Side-chain replacements in a minibinder against bacterial GTP cyclohydrolase 1

The target was bacterial GTP cyclohydrolase 1, the enzyme that begins folate synthesis. The site was a beta strand together with its neighboring helices and loops, and the binder was a 64-residue miniprotein. All structures here were computed, so every effect on binding was a prediction and not a measurement.

Target sequence: MNSETKKFNHLSKIFKNFISEFEDSNREGLINTPERVSKMYIELLSGYKLDIEKLLNNAIFNSDNEDMIVVKDIEFFSLCEHHIIPFFGSAHVAYIPKGKIIGLSKIPKLVQALSKKLQVQENLTSEISKTLNDILLPQGVGVVLKGTHLCTMMRGVKSLKSSLITSSMLGSFRKNMNTRQEFLNLIEK

Starting binder sequence: GESYLGNFLIERFDNGDVYVYLVYKNDEEHYEMIFELPDAASYTDEELVDFILEDFLPDYEKYQ

Predicted starting complex, target first:
Amino acid sequence: MNSETKKFNHLSKIFKNFISEFEDSNREGLINTPERVSKMYIELLSGYKLDIEKLLNNAIFNSDNEDMIVVKDIEFFSLCEHHIIPFFGSAHVAYIPKGKIIGLSKIPKLVQALSKKLQVQENLTSEISKTLNDILLPQGVGVVLKGTHLCTMMRGVKSLKSSLITSSMLGSFRKNMNTRQEFLNLIEK
Amino acid sequence: GESYLGNFLIERFDNGDVYVYLVYKNDEEHYEMIFELPDAASYTDEELVDFILEDFLPDYEKYQ
């Protein structure tokens, strides 16, 4: 039995026992739920197994472009590490190249890969910016996330319909307010 | 109007919306958090910050 099958079987047993704390886990509607939940969490937490540098390195190219590159409206879904309850929203990523660019399809893949872990939105925001900065060595990077947190809608202050905006600005985006403002203006459109 | 509670800036609007700002900056990173809290006018500044600390920033001490 390989390690993936052992993980799946172990998680399924855990979730069967979890359900049994509340009701009969053998009733028809729940008999297959432990396996479905186990498959779901293996998928939703698959970012722990990914080699992020390997994901990105095959799409890096030399380029003389020094204009800002923006990929906006990237959808993300993640699990808050505090209660394992979803948060989700939009991510906006920009960088100013310094000799290297990355294939545009890789930026959403980076965001989504890092989201597939137990996360805190502020850490996810910084992790995206720092990973892109380390891989491309650009003049600067800017990342903005706007997230809706189900934990605030389902528990805590139930009447609040809140959202969280987090931003992380590195290099020229940190040092030059005009660069930062240009990015913020582009993503508000 | 605006008010402060610790490192939090609280901005209240006539329509009942509240925005709470937290800015963090170090040598490498300029970081900003904006909590958009619609229909939150009935909460005190302390209740809003307690809500944020409990549900969004349980590890807040690392930002102090």

At the start, the binder's fourth strand paired with the target's strand, with backbone hydrogen bonds joining binder Glu32, Ile34 and Glu36 to target Ser167, Ile165 and Ser163. The binder's helix rested against target His149, Thr152 and Val157.

Step 1. Once p.Glu28Trp was made in a binder loop, the predicted grip was about as tight as that of the starting design. Glutamate had only grazed target Leu170 and Arg174, and the larger tryptophan found no lasting partner. The starting design was kept.

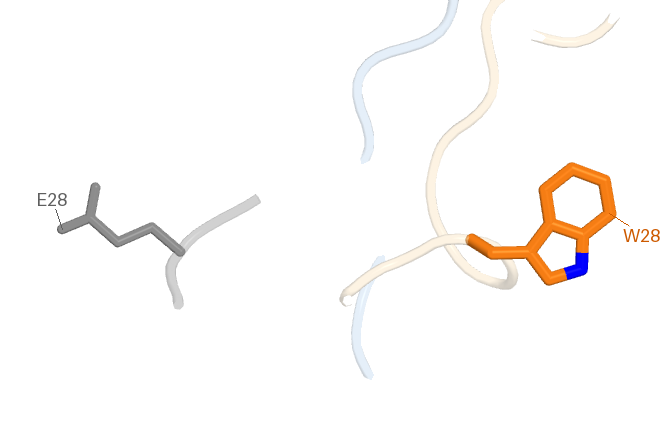
Replacement p.Glu28Trp, with the old binder laid onto the new pose, the old side chain gray and the new one orange; target residues, blue in close-ups, were too distant to draw. The close-ups each come from a single predicted structure, whose polar contacts are dashed; the text counts only contacts that most of the models share.

Step 2. For p.Met33Phe, in the fourth strand, the model gave essentially unaltered binding. Methionine had touched target Glu122, Leu164 and Thr166, whereas phenylalanine kept only Leu164. A new contact between binder Phe35 and target Thr152 may have compensated. Methionine stayed.

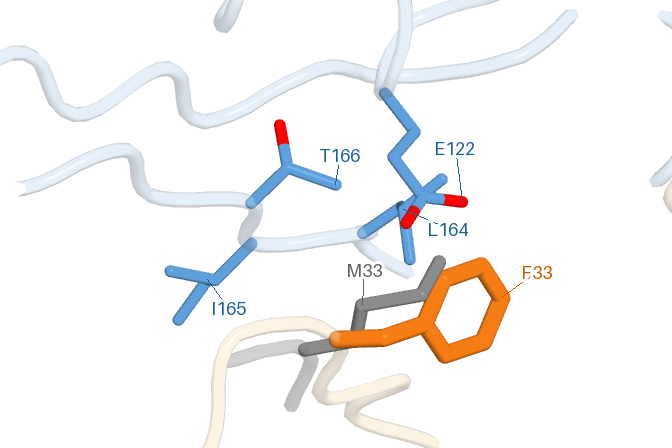
Replacement p.Met33Phe beside target Glu122, Leu164, Ile165 and Thr166.

Step 3. The p.Phe51His variant was predicted to bind about as tightly as the starting design. This helix position exchanged contacts with target Thr152 and Val157 for one with Leu160, apparently an even trade, and the replacement was not kept.

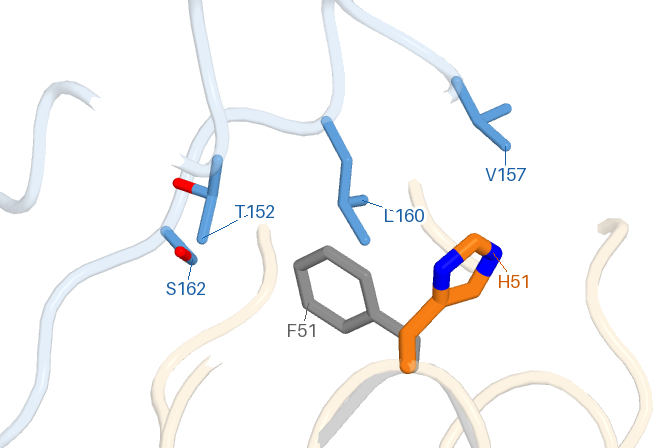
Replacement p.Phe51His among target Thr152, Val157, Leu160 and Ser162.

Step 4. In the model, the p.Glu32Tyr variant seemed to bind about as strongly as the starting design. Both residues bonded to target Ser167 backbone to backbone, an interaction that needs no particular side chain. Glutamate was retained.

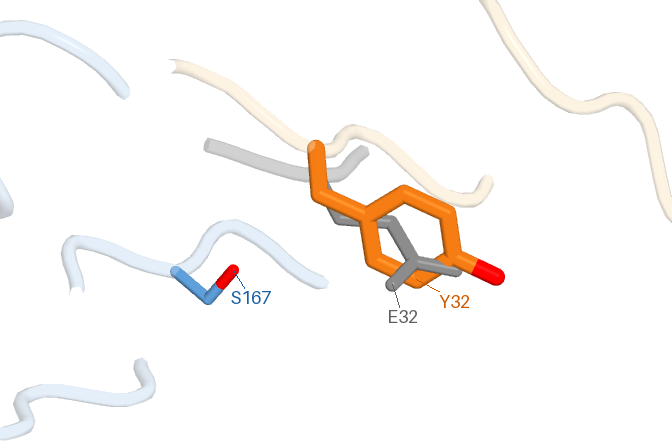
Replacement p.Glu32Tyr opposite target Ser167.

Step 5. Replacement p.Glu32Gln was classed as neutral for predicted affinity. Removing the charge left the backbone bond to target Ser167 intact, again suggesting that the main chain did the work here. The starting design remained the best so far.

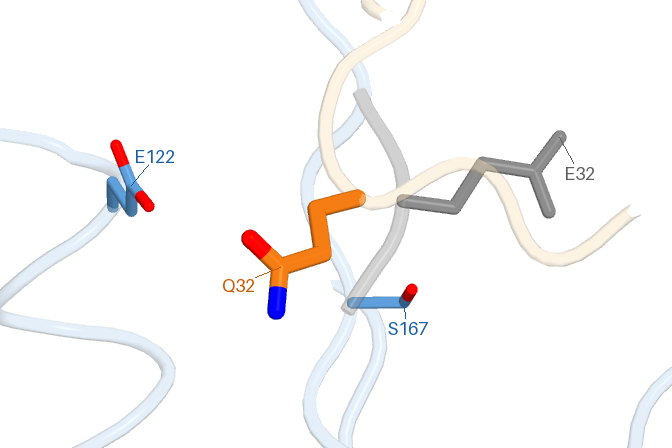
Replacement p.Glu32Gln with target Glu122 and Ser167.

Step 6. With p.His30Leu, early in the fourth strand, the binder was expected to grip more tightly than the starting design. Histidine had rested against target Arg174. Leucine lay against both Arg174 and Arg180 and added a backbone hydrogen bond with target Met169. It probably suited the hydrocarbon stems of the arginines while letting the strand pairing extend. It was carried forward.

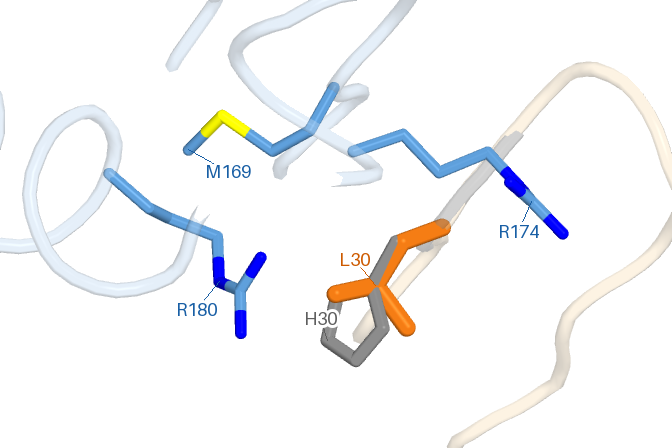
Replacement p.His30Leu near target Met169, Arg174 and Arg180.

Step 7. For p.Leu30Val, the model gave impaired binding relative to the best design so far. Valine lost the bond to target Met169 and both arginine contacts. Although valine generally favors strands, it was probably too short here, so being nonpolar was not enough. Leucine stayed.

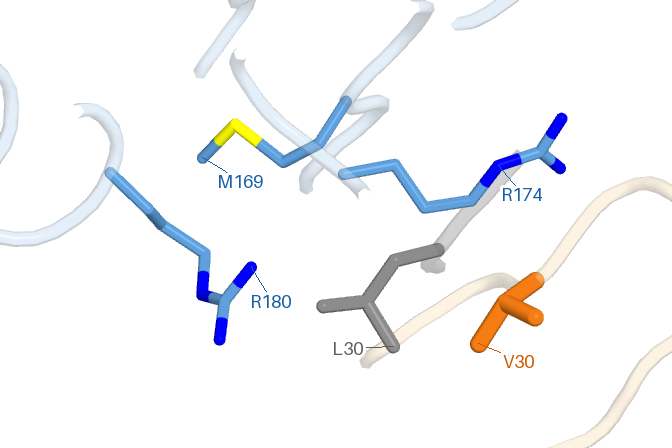
Replacement p.Leu30Val near target Met169, Arg174 and Arg180.

Step 8. The p.Leu37Phe variant was predicted to bind more tightly than the best design so far. At this far end of the fourth strand, leucine had merely brushed target Ser162. Phenylalanine settled against target Leu160 and Ser162, and binder Tyr43 also reached Leu160. The ring plausibly completed a small hydrophobic cluster around that target loop, and it was kept.

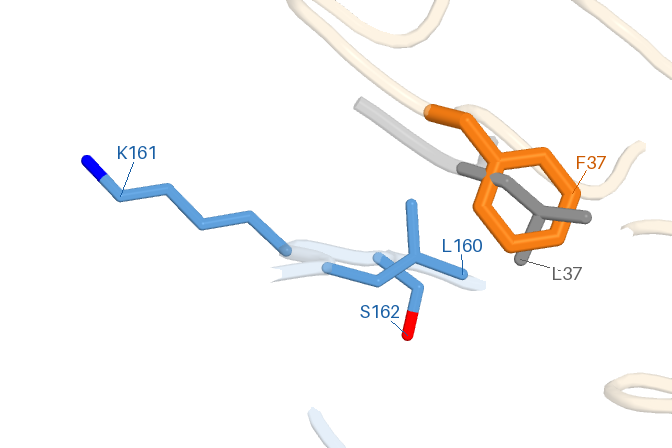
Replacement p.Leu37Phe beside target Leu160, Lys161 and Ser162.

Step 9. The modeled p.Lys25Asp variant appeared to bind more strongly than the best design so far. Lysine, on the binder's third strand, had held a positive charge close to target Arg174, whereas aspartate formed a salt bridge with it. Turning repulsion into attraction was the likely benefit. Asp25 joined Leu30 and Phe37 in the binder.

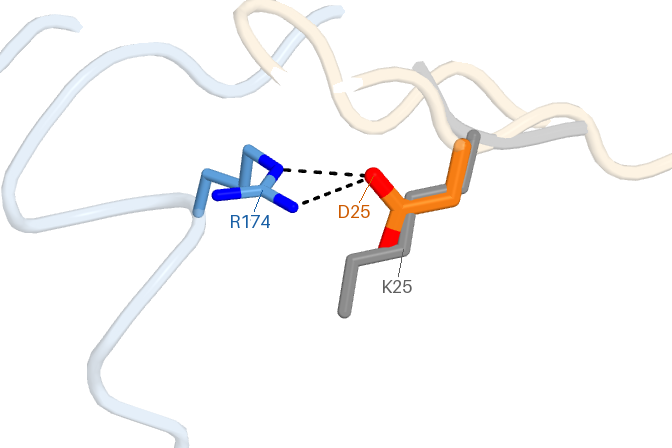
Replacement p.Lys25Asp with target Arg174.

Step 10. Replacement p.Asp27Pro was classed as sharply reducing predicted affinity. This loop aspartate had made a backbone hydrogen bond to target Arg174, but proline held no stable contact. The salt bridge from binder Asp25 to Arg174 also vanished, as did the links from binder Glu29 to target Ser126 and Lys130. Proline restricts the backbone and lacks an amide hydrogen, so it may have disturbed the whole loop. It was dropped.

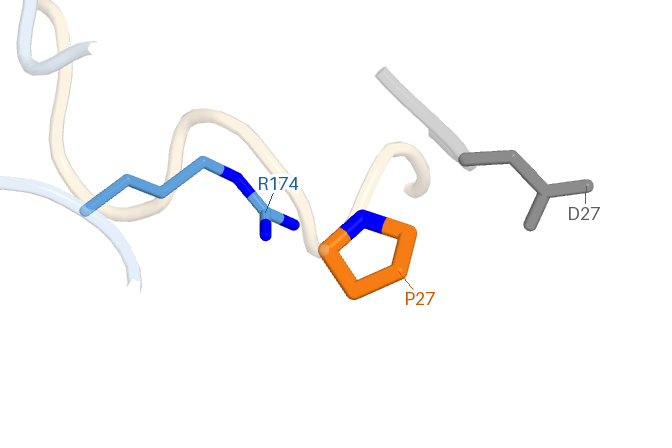
Replacement p.Asp27Pro with target Arg174, the old binder laid onto the new pose.

Step 11. Once p.Tyr31Ile was made in the fourth strand, the computed grip roughly matched that of the best design so far. Tyrosine had hydrogen-bonded to the backbone of target Glu122 and touched Glu122, Thr166, Ser167 and Ser168. Isoleucine kept only the packing against Glu122, while binder Lys62 gained a hydrogen bond to target Asn123, perhaps offsetting the losses. Isoleucine was not adopted.

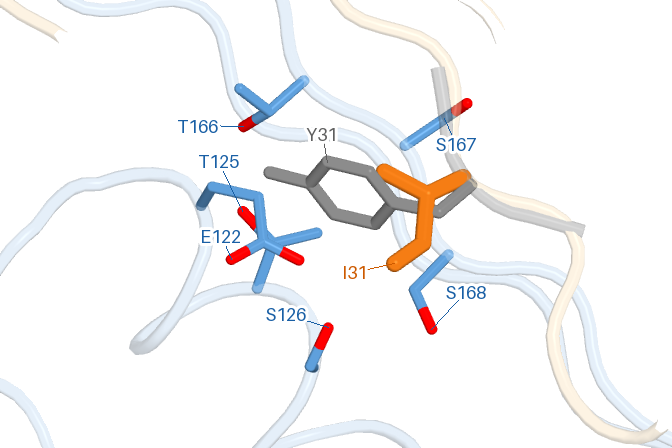
Replacement p.Tyr31Ile among target Glu122, Thr166, Ser167 and Ser168.

Step 12. For p.Phe37Trp, the model indicated weaker binding than for the best design so far. Tryptophan still met target Ser162 but lost Leu160, as did binder Tyr43 and Phe51. Binder Glu36 also lost its salt bridge with target Lys146. The double ring was probably too bulky for a space that leucine had underfilled, and phenylalanine stayed.

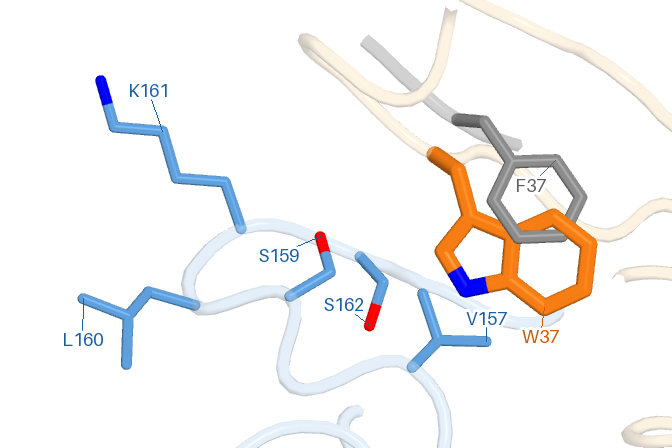
Replacement p.Phe37Trp beside target Val157, Leu160, Lys161 and Ser162.

Step 13. The p.Tyr31Leu variant was predicted to bind more tightly than the best design so far. Leucine gave up tyrosine's hydrogen bond but kept contact with target Glu122 and Ser168, and binder Glu29 now leaned on Ser168 too. The bond from binder Lys62 to target Asn123 appeared, as it had with isoleucine, so it could not alone explain the gain. Leucine's shape may have fitted best between the target's helix and strand, although the contacts left this uncertain. It was carried forward.

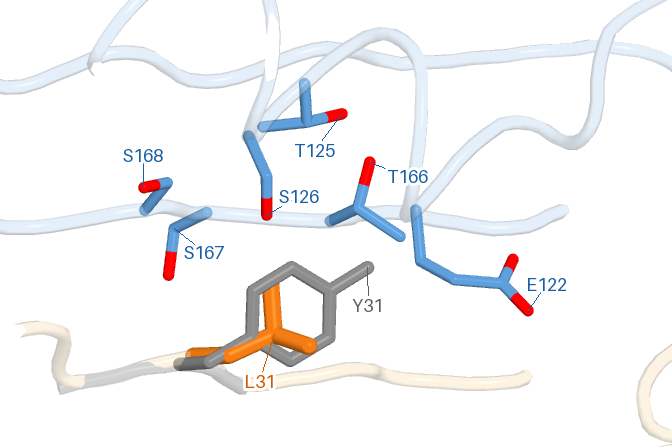
Replacement p.Tyr31Leu among target Glu122, Thr166, Ser167 and Ser168.

Step 14. The p.Phe56Leu variant seemed, by computation, to bind about as strongly as the best design so far. From the binder's helix, leucine still reached target His149 and Thr152, though no longer Leu164. An aromatic ring thus looked dispensable, but phenylalanine was retained.

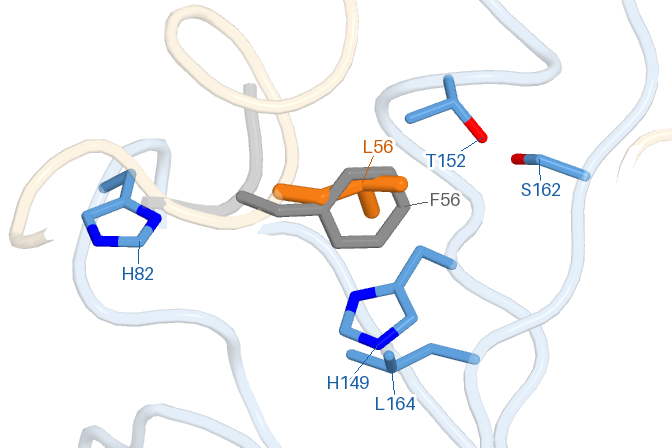
Replacement p.Phe56Leu near target His149, Thr152 and Leu164.

Step 15. Replacement p.Glu36Leu was classed as leaving predicted affinity about the same. Leucine preserved the backbone pairing with target Ser163 but lost glutamate's additional hydrogen bond to it and the contact with Ile165. Those extras apparently mattered little. Glutamate stayed.

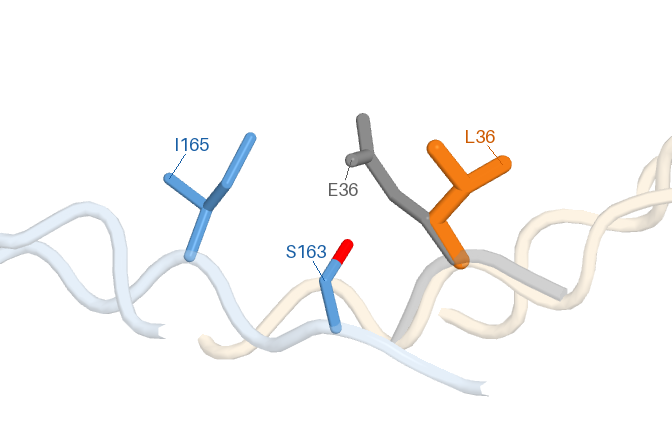
Replacement p.Glu36Leu opposite target Ser163 and Ile165.

Step 16. With p.Phe35Gly, the binder was expected to grip more loosely than the best design so far. Phenylalanine had covered target Leu164, whereas glycine hardly reached it or Ser163. Binder Phe37, Tyr43 and Phe51 all lost target Leu160, the latter two shifting to Val157. Removing the ring probably left a gap and made the fourth strand more flexible. The replacement was dropped.

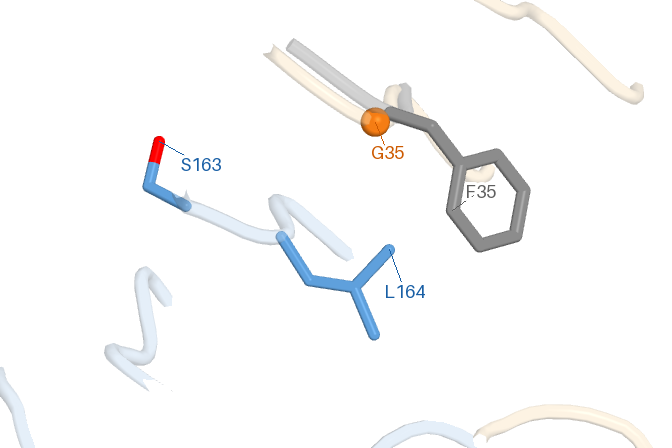
Replacement p.Phe35Gly opposite target Ser163 and Leu164.

The best design overall was that of step 13, which combined p.Lys25Asp, p.His30Leu, p.Tyr31Leu and p.Leu37Phe. Its predicted binding was far better than that of the starting design, and its interface was modeled with confidence.

Final binder sequence: GESYLGNFLIERFDNGDVYVYLVYDNDEELLEMIFEFPDAASYTDEELVDFILEDFLPDYEKYQ

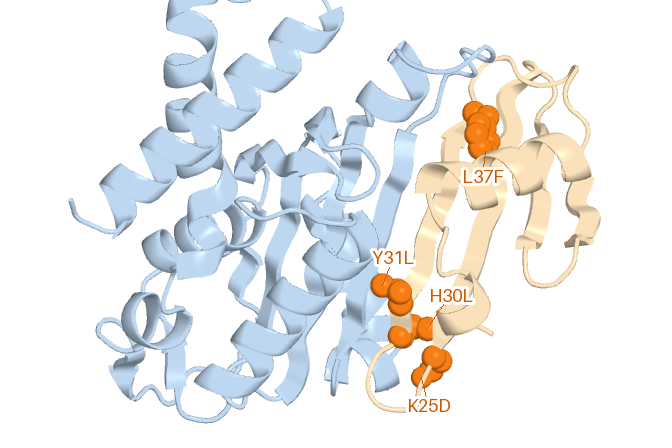
The whole final complex, with the target pale blue, the binder pale orange and the side chains that differed from the start as orange spheres.

Against this target, the predictions favored a binder strand paired through the backbone at positions 30, 32, 34 and 36 with target Met169, Ser167, Ile165 and Ser163. Along it they favored nonpolar side chains of fitting size and shape: Leu30 against target Arg174 and Arg180, Leu31 against target Glu122 and Ser168, Phe35 over target Leu164, and Phe37 beside target Leu160. They also favored an acidic stretch, with binder Asp25 and Asp27 facing target Arg174 and binder Glu29 facing target Lys130.

Binder positions 28, 32, 33, 36, 51 and 56 tolerated the replacements tried. The predictions argued against a positive charge at position 25, a short valine at 30, glycine at 35, a ring as large as tryptophan at 37 and, most strongly, proline at 27.